# Editing a helical minibinder against FlgN

The starting design is a 77-residue minibinder with two helices. Its first helix lies along the helices of the target, the flagellar protein FlgN from Bacillaceae, while its second touches more lightly.

Target sequence: MKSEKLIDTLNKLLALHQSLHKLGTQKTEVIKKGDIEALSSILKDENKHVMAINKLEEERKQQVMRLVSGHAIKGDEPTLTDVIEGLSSEEADKLVSLRDQLYTQLEELKSINTLNQELVYSSLQFVNYSLDLLMPRTQNMNYNKPTNKGQAEPVKRSVFDSKA

Starting binder: NEEVLEVILELLDNMLKQFRAQASLELQIAKDNGIDVDKVKKKIREFIEEYEEQKEELKEVLAKAKKKKKKKDDDED

This is the structural model for those sequences.
Amino acid sequence: MKSEKLIDTLNKLLALHQSLHKLGTQKTEVIKKGDIEALSSILKDENKHVMAINKLEEERKQQVMRLVSGHAIKGDEPTLTDVIEGLSSEEADKLVSLRDQLYTQLEELKSINTLNQELVYSSLQFVNYSLDLLMPRTQNMNYNKPTNKGQAEPVKRSVFDSKA
Amino acid sequence: NEEVLEVILELLDNMLKQFRAQASLELQIAKDNGIDVDKVKKKIREFIEEYEEQKEELKEVLAKAKKKKKKKDDDED
């Protein structure tokens, strides 16, 4: 099959992204436990996955360019549609399926990474309080704030002066 | 707690590396689906900038914590 290498590369990318998502869910649990050693270990595994993804992404780009090099392409850069025009119906269906699965995995990975970032930020506020430091939480991005708003006025400050 | 801050810095750095590693594939899929590529590029850039800002803020907190610890050690002489 002309697209065999590309299909193989996309399958490997999909597996790596699925594995990253699993590491992301494990990361959520170790952040909640405050298990710094386990977190550090997961981060090392994640870095290895990113290195492999970078290598496979370079291979994917080259394989796409090779598959379209004998064909007229519409636009400035080749797309999956450009690759499919030179392929059998079976190969085209497989590539579209892999693309759709990769899109889903990218969205799921963004979601778990966002959750983990928010958990870390909440934990960081606790650490900053312990270090007698304040970290500004000013945002200029269009995303949801942490949802710690279950109470209209959660604590009336009891005036107990620790210096007394 | 310096260990905690350093591991959190590594976490943010790994998230940035993931976003950058996935950017090319995400943009190609957007183009295939007729999605505005410039809009997707802008969102990726904003995402990276937000995490870079958080990383820089954490570095300042870590530097401040190290300075405070050094000052405490000097006072105990």
């Amino acid at each position: 099959m002309k697209s065999e290498k590309l299909i193989d590369t996309l399958n490997k990318l999909l597996a790596l992204h699925q594995s990253l998502h699993k590491l992301g869910t494990q990361k959520t649990e170790v952040i909640k436990k405050g298990d710094i050693e386990a977190l550090s270990s997961i981060l090392k595994d994640e870095n290895k996955h990113v290195m492999a993804i970078n290598k496979l992404e370079e291979e994917r780009k080259q394989q796409v360019m090779r598959l379209v090099s004998g064909h007229a392409i519409k636009g400035d850069e080749p797309t999956l549609t450009d690759v499919i025009e030179g392929l059998s119906s079976e190969e085209a269906d497989k590539l579209v399926s892999l693309r759709d699965q990769l899109y889903t995995q990218l969205e799921e990975l963004k979601s778990i990474n966002t959750l983990n970032q928010e958990l870390v930020y909440s934990s960081l506020q606790f650490v900053n309080y312990s270090l007698d430091l304040l970290m500004p939480r000013t945002q200029n991005m269009n995303y949801n704030k942490p949802t710690n708003k279950g109470q209209a006025e959660p604590v009336k400050r009891s005036v107990f002066d620790s210096k007394a | 707690n310096e260990e905690v801050l350093e591991v959190i810095l590594e976490l943010l750095d790994n998230m940035l590396k993931q976003f950058r590693a996935q950017a090319s594939l995400e943009l190609q899929i957007a183009k295939d689906n007729g999605i505005d590529v410039d809009k997707v590029k802008k969102k990726i850039r904003e995402f990276i900038e937000e995490y870079e800002e958080q990383k820089e803020e954490l570095k300042e907190v870590l530097a401040k914590a190290k300075k405070k610890k050094k000052k405490k050690d000097d006072d105990e002489d």

All structures here, and all gains, losses and ties, are computed estimates rather than measurements. Each variant is compared with the parent sequence, the best design so far, and only improvements carry forward. Residues belong to the binder unless marked as the target's.

## L58→T, K71→L

Q: What comes of these helix 2 edits?

A: The variant is predicted to bind better and becomes the parent sequence. T58 keeps leucine's contact with target L124, which E57 and V61 now also reach, perhaps because threonine leaves more room. Position 71 makes no steady contact, but neither edit is tested alone.

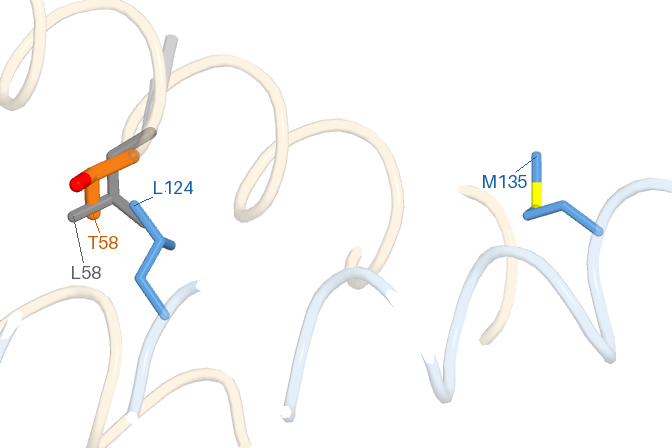
L58→T near target L124 and M135, with the old side chain gray, the new one orange and target residues blue. These views use one predicted model apiece and draw its polar contacts as dashes; the text follows the consensus of the predictions, so the two can differ.

## E3→R, I8→F, Q18→Y

Q: How does helix 1 take a charge reversal and two rings?

A: The combination is computed to be favorable and is kept. R3 forms a salt bridge with target E37 and a hydrogen bond with target S40, while F8 extends to target S123. Y18 trades glutamine's hydrogen bond with target N113 for one with target H17 and adds target I53 and L109, suggesting a better-filled hydrophobic pocket. Any of these may contribute.

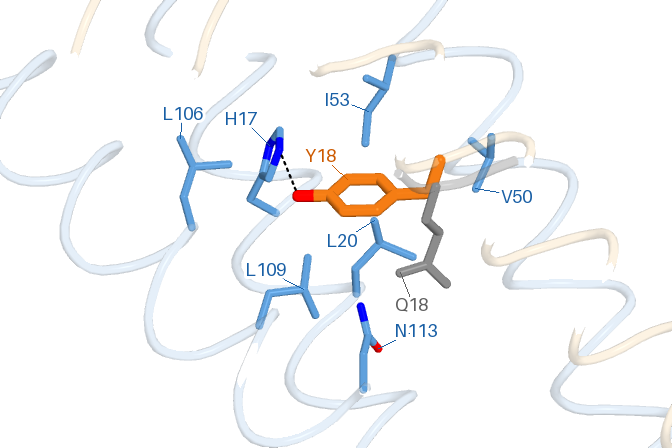
Q18→Y among target H17, L20, I53 and L109.

## R3→L, Y18→L, V61→Y

Q: What if helix 1 receives two leucines and helix 2 a tyrosine?

A: This variant is predicted to bind worse. L18 still meets target L20 and V50 but loses target H17, I53 and L109, plausibly underfilling the pocket. L3 gives up arginine's polar contacts, and Y61 keeps valine's partners.

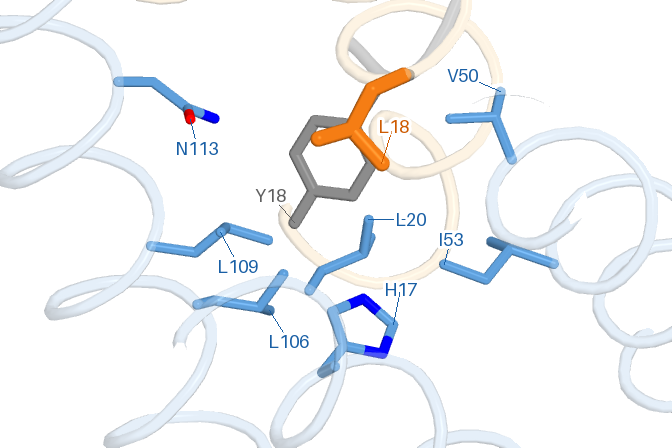
Y18→L among target H17, L20 and V50.

## A21→G, F47→Y, D75→E

Q: Do three small chemical changes register?

A: Predicted binding is about the same. Y47 exchanges contact with target K110 for a hydrogen bond to target T114, G21 only grazes target N54, and position 75 stays off the interface.

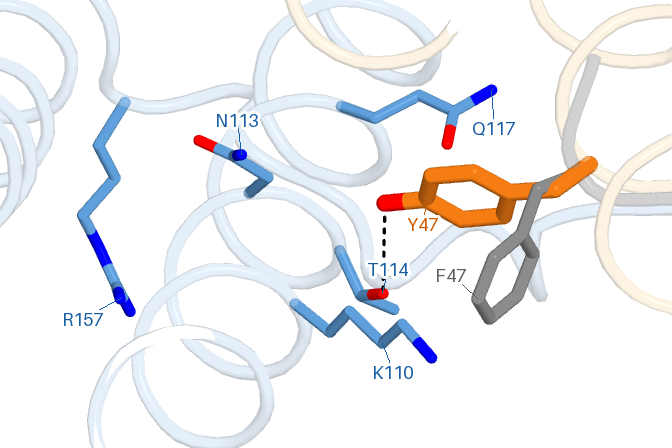
F47→Y near target K110 and T114.

## Y18→F, E26→G, K31→R

Q: How does helix 1 fare with these replacements?

A: It is predicted to bind far worse. F18 loses target I53 and, lacking a hydroxyl, the bond to target H17. G26 forfeits the salt bridge to target K110 and may loosen the helix, while R31 loses lysine's bond to the target E77 backbone. The losses may compound.

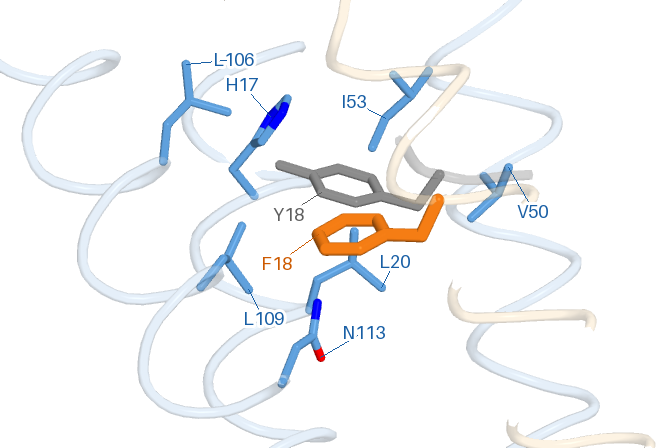
Y18→F among target H17, I53 and L109.

## E2→I, F47→K, Y51→L

Q: What happens when helix 2 sheds two rings and position 2 its charge?

A: The edits are computed to be favorable and enter the parent sequence. K47 leaves target K110 and hydrogen-bonds to target Q117. L51 still rests against that glutamine but loses tyrosine's bond to the target N113 backbone, and E57 gains one to target Y121. This polar patch may suit flexible side chains, though I2, without steady contact, could also contribute.

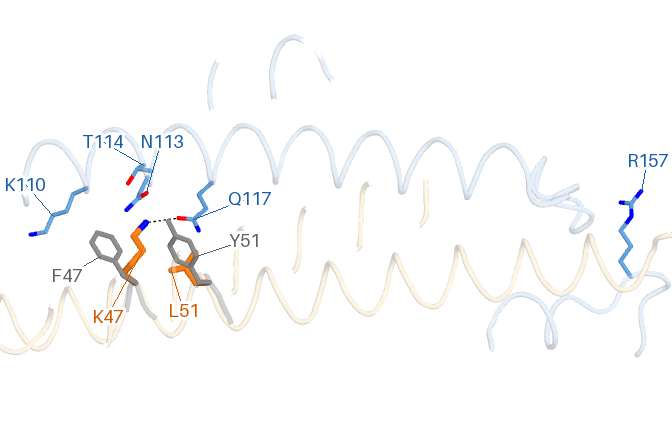
Y51→L and F47→K near target N113 and Q117.

## F19→N, Q28→E

Q: Does a more polar helix 1 matter?

A: The computed effect is neutral. E28 turns the hydrogen bond with target R60 into a salt bridge and shifts its backbone partner from target P78 to L80. F19 only brushes the target, so N19 has little to lose.

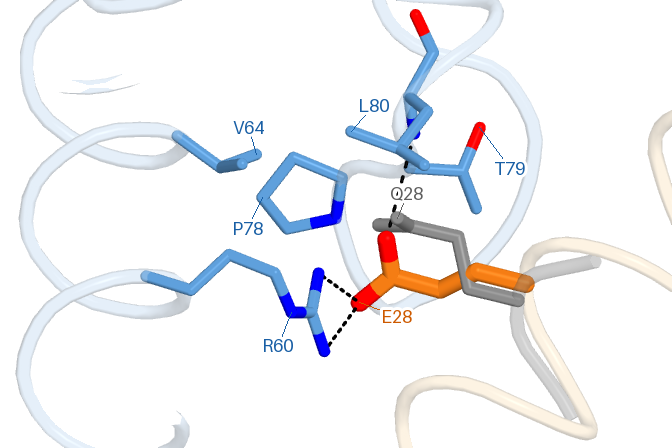
Q28→E near target R60, P78 and L80.

## E26→T, Q28→V, E50→Q

Q: What do two β-branched residues and an amide do?

A: Predicted binding holds level. T26 loses the salt bridge to target K110 but also escapes the like charge of target E107, a possible trade-off. V28 drops glutamine's hydrogen bonds and Y18 loses its bond to target H17; the contacts do not explain why this is tolerated.

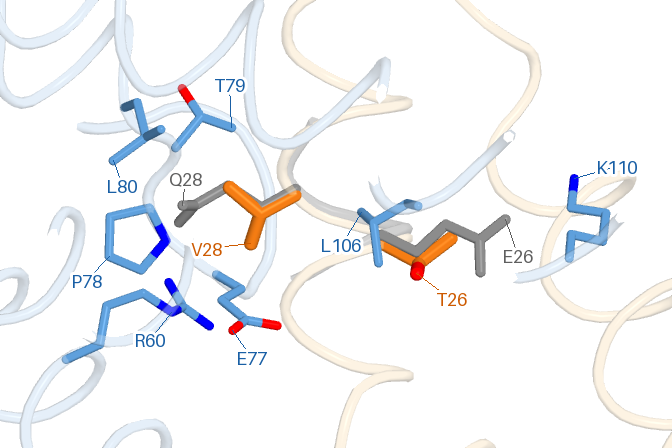
Q28→V and E26→T near target R60, T79 and K110.

## N1→D, E10→R, F19→L

Q: What about new charges near the N-terminus, plus a leucine?

A: Together they are computed to be neutral. R10 hydrogen-bonds to target S40, D1 eases off target V127, and L19 has no steady partner. Hydrogen bonds compete with water, so new ones may add little.

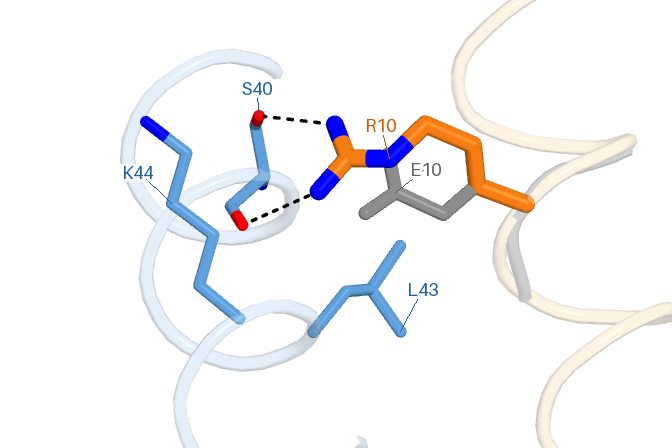
E10→R near target S40 and L43.

## R3→I, I35→L, E50→Q

Q: What follows from removing two charges and editing the loop?

A: Predicted binding hardly moves. I3 loses target E37 and S40, suggesting that arginine's bonds there are dispensable. L35 only skims target Y103, and position 50 remains peripheral.

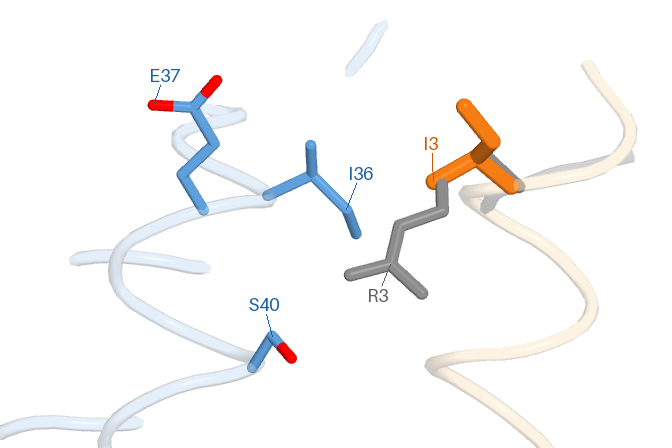
R3→I near target I36, E37 and S40.

## E50→K, K68→L

Q: How does helix 2 respond to one charge reversed and another removed?

A: The variant is predicted to bind about equally. L68 replaces a bond to the target L134 backbone with nonpolar contact on target M135, possibly an even exchange. K50, like the glutamate, scarcely reaches target Q117.

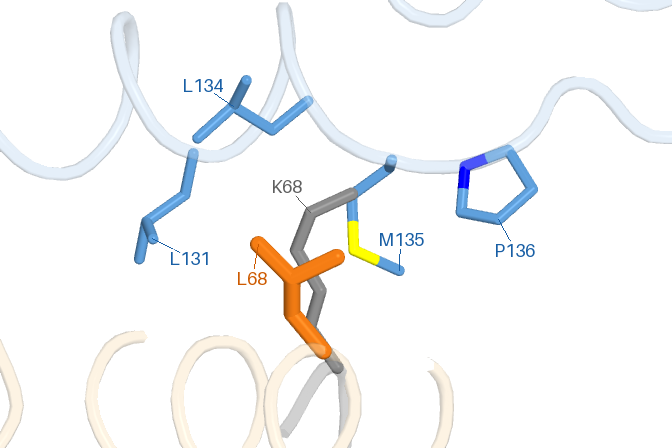
K68→L near target L134 and M135.

## Q22→F, D32→V

Q: How do two nonpolar residues fare late in helix 1?

A: They are computed to be unfavorable. F22 adds contact with target H17 and E57, but V32 cannot reproduce aspartate's hydrogen bonds to the target loop at T79, L80 and T81. That lost network is a likely cause, though the ring may share responsibility.

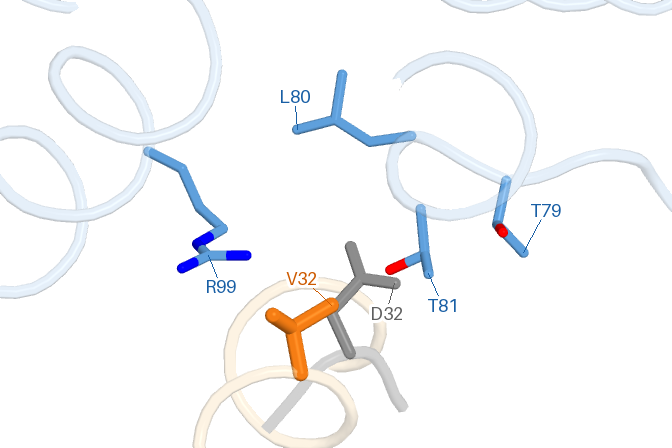
D32→V near target T79, L80 and T81.

## L11→F, Y18→K, L51→G

Q: What if a ring, a charge and a glycine arrive together?

A: The variant is predicted to bind far worse, and its placement is too uncertain to read contacts. F11 might crowd target L39, L43 and V120, K18 would bring charge into a largely hydrophobic pocket, and G51 removes the side chain that meets target Q117.

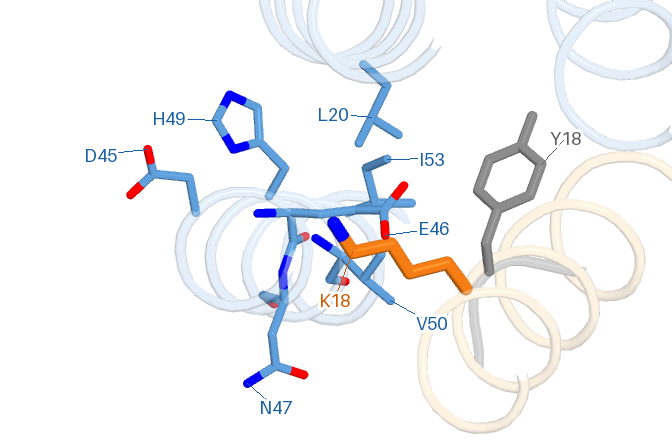
Y18→K, overlaid on the parent's pose, near target L20, V50 and I53.

## N14→K, D32→N, K68→W

Q: Where do lysine, asparagine and tryptophan take the design?

A: It is predicted to bind worse. K14 loses the hydrogen bonds to target L43 and E46. N32 still bonds to target T81 but no longer to target T79 or L80, suggesting that this loop prefers a carboxylate. W68 makes the same contacts as the tolerated L68.

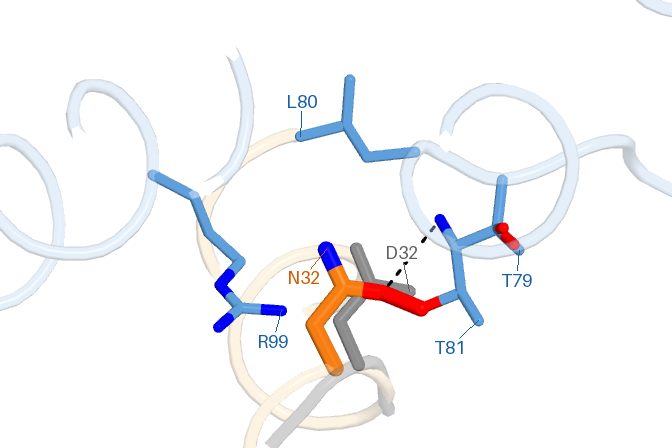
D32→N near target T79, L80 and T81.

## V4→L, F19→N, I35→E

Q: What is the effect of one larger and two polar side chains?

A: The computed result is a tie. L4 preserves the hydrophobic contact with target I36, N19 has no steady partner, and E35 loosens contact with target Y103, apparently at little cost.

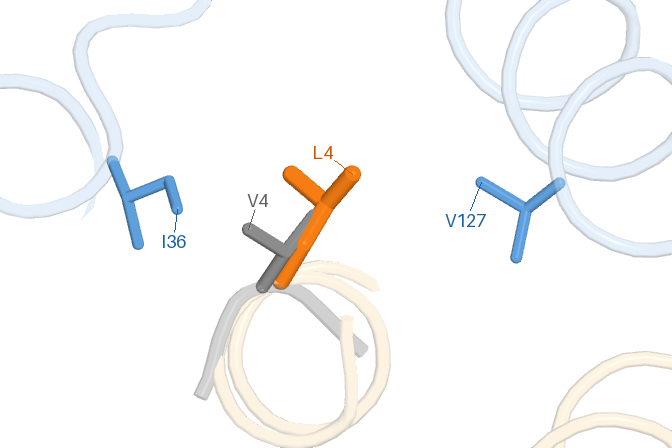
V4→L near target I36 and V127.

## Q28→S, K31→R, E50→L

Q: Do serine, arginine and leucine shift the balance?

A: They leave predicted binding essentially unchanged. The short S28 loses the bonds to target R60 and P78, again suggesting these are optional. R31 lies against target E77 and T79, and L50 stays marginal.

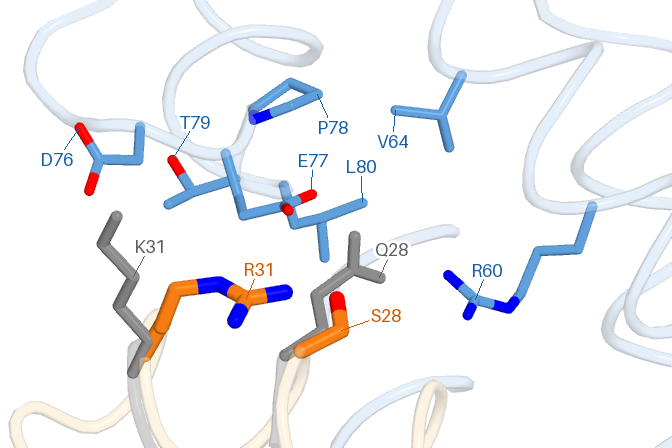
Q28→S and K31→R near target R60, E77 and T79.

## L25→R, Q28→L

Q: What if neighboring helical turns take arginine and leucine?

A: The pair is computed to be unfavorable. R25 gains a hydrogen bond to target H17 and a salt bridge to target E57, but abandons leucine's packing against target R60 and L102. L28 loses bonds that other variants do without, so position 25 is the likelier cause.

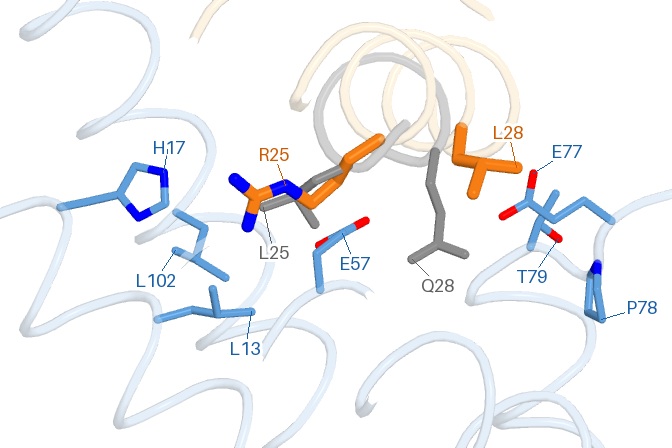
L25→R and Q28→L near target H17, E57, T79 and L102.

## N14→D, A21→D

Q: How does helix 1 take two more aspartates?

A: This variant is predicted to bind worse. D21 hydrogen-bonds to target N54, but D14 loses asparagine's bonds and sets a negative charge beside target E46. Repulsion plausibly contributes, and Y18 also loses packing against target H17 and I53.

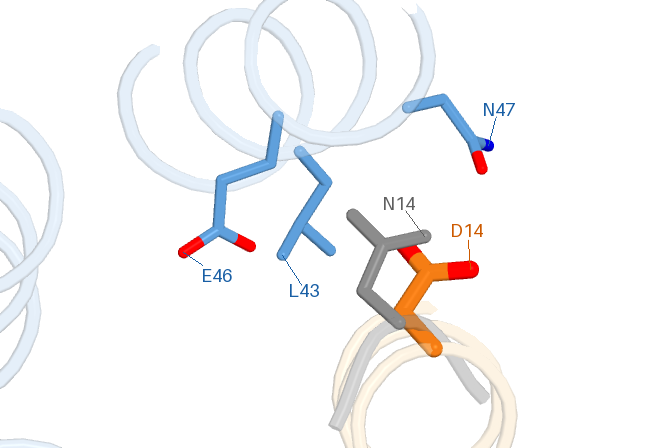
N14→D near target L43, E46 and N47.

## What FlgN wants from a binder

The best design carries E2→I, E3→R, I8→F, Q18→Y, F47→K, Y51→L, L58→T and K71→L. It is predicted to bind far better than the start, with a confidently modelled interface.

Final binder: NIRVLEVFLELLDNMLKYFRAQASLELQIAKDNGIDVDKVKKKIREKIEELEEQKEETKEVLAKAKKKKKLKDDDED

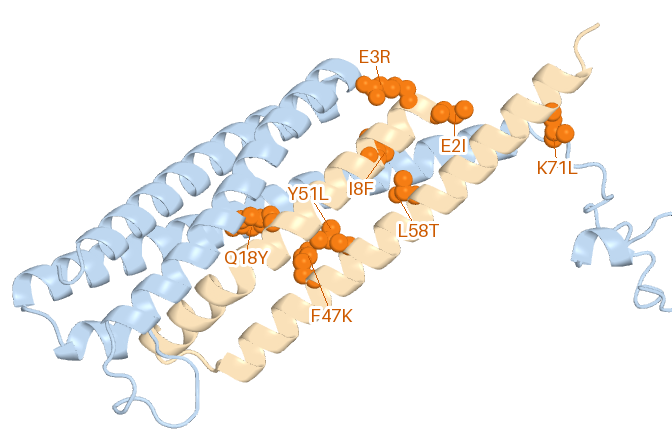
The final complex, with the target pale blue, the binder pale orange and side chains that differ from the start as orange spheres.

Because edits come in groups, preferences at single positions are inferences. The predictions favor an interface carried by helix 1: tyrosine at 18 in the pocket of target H17, L20, I53 and L109, with hydrophobic support from F8, L11 and L25. They also favor a neutral amide at 14 beside target E46 and aspartate at 32 against the target's T79–T81 loop. On helix 2, they favor K47 and L51 by target Q117, and T58 by target L124.

Positions 3, 19, 28, 35 and 50 tolerate varied chemistry, and extra hydrogen bonds alone do not ensure better predicted binding. The predictions argue against replacing Y18 or D32, placing charge at 14 or 25 and, less certainly, putting glycine at 26 or 51.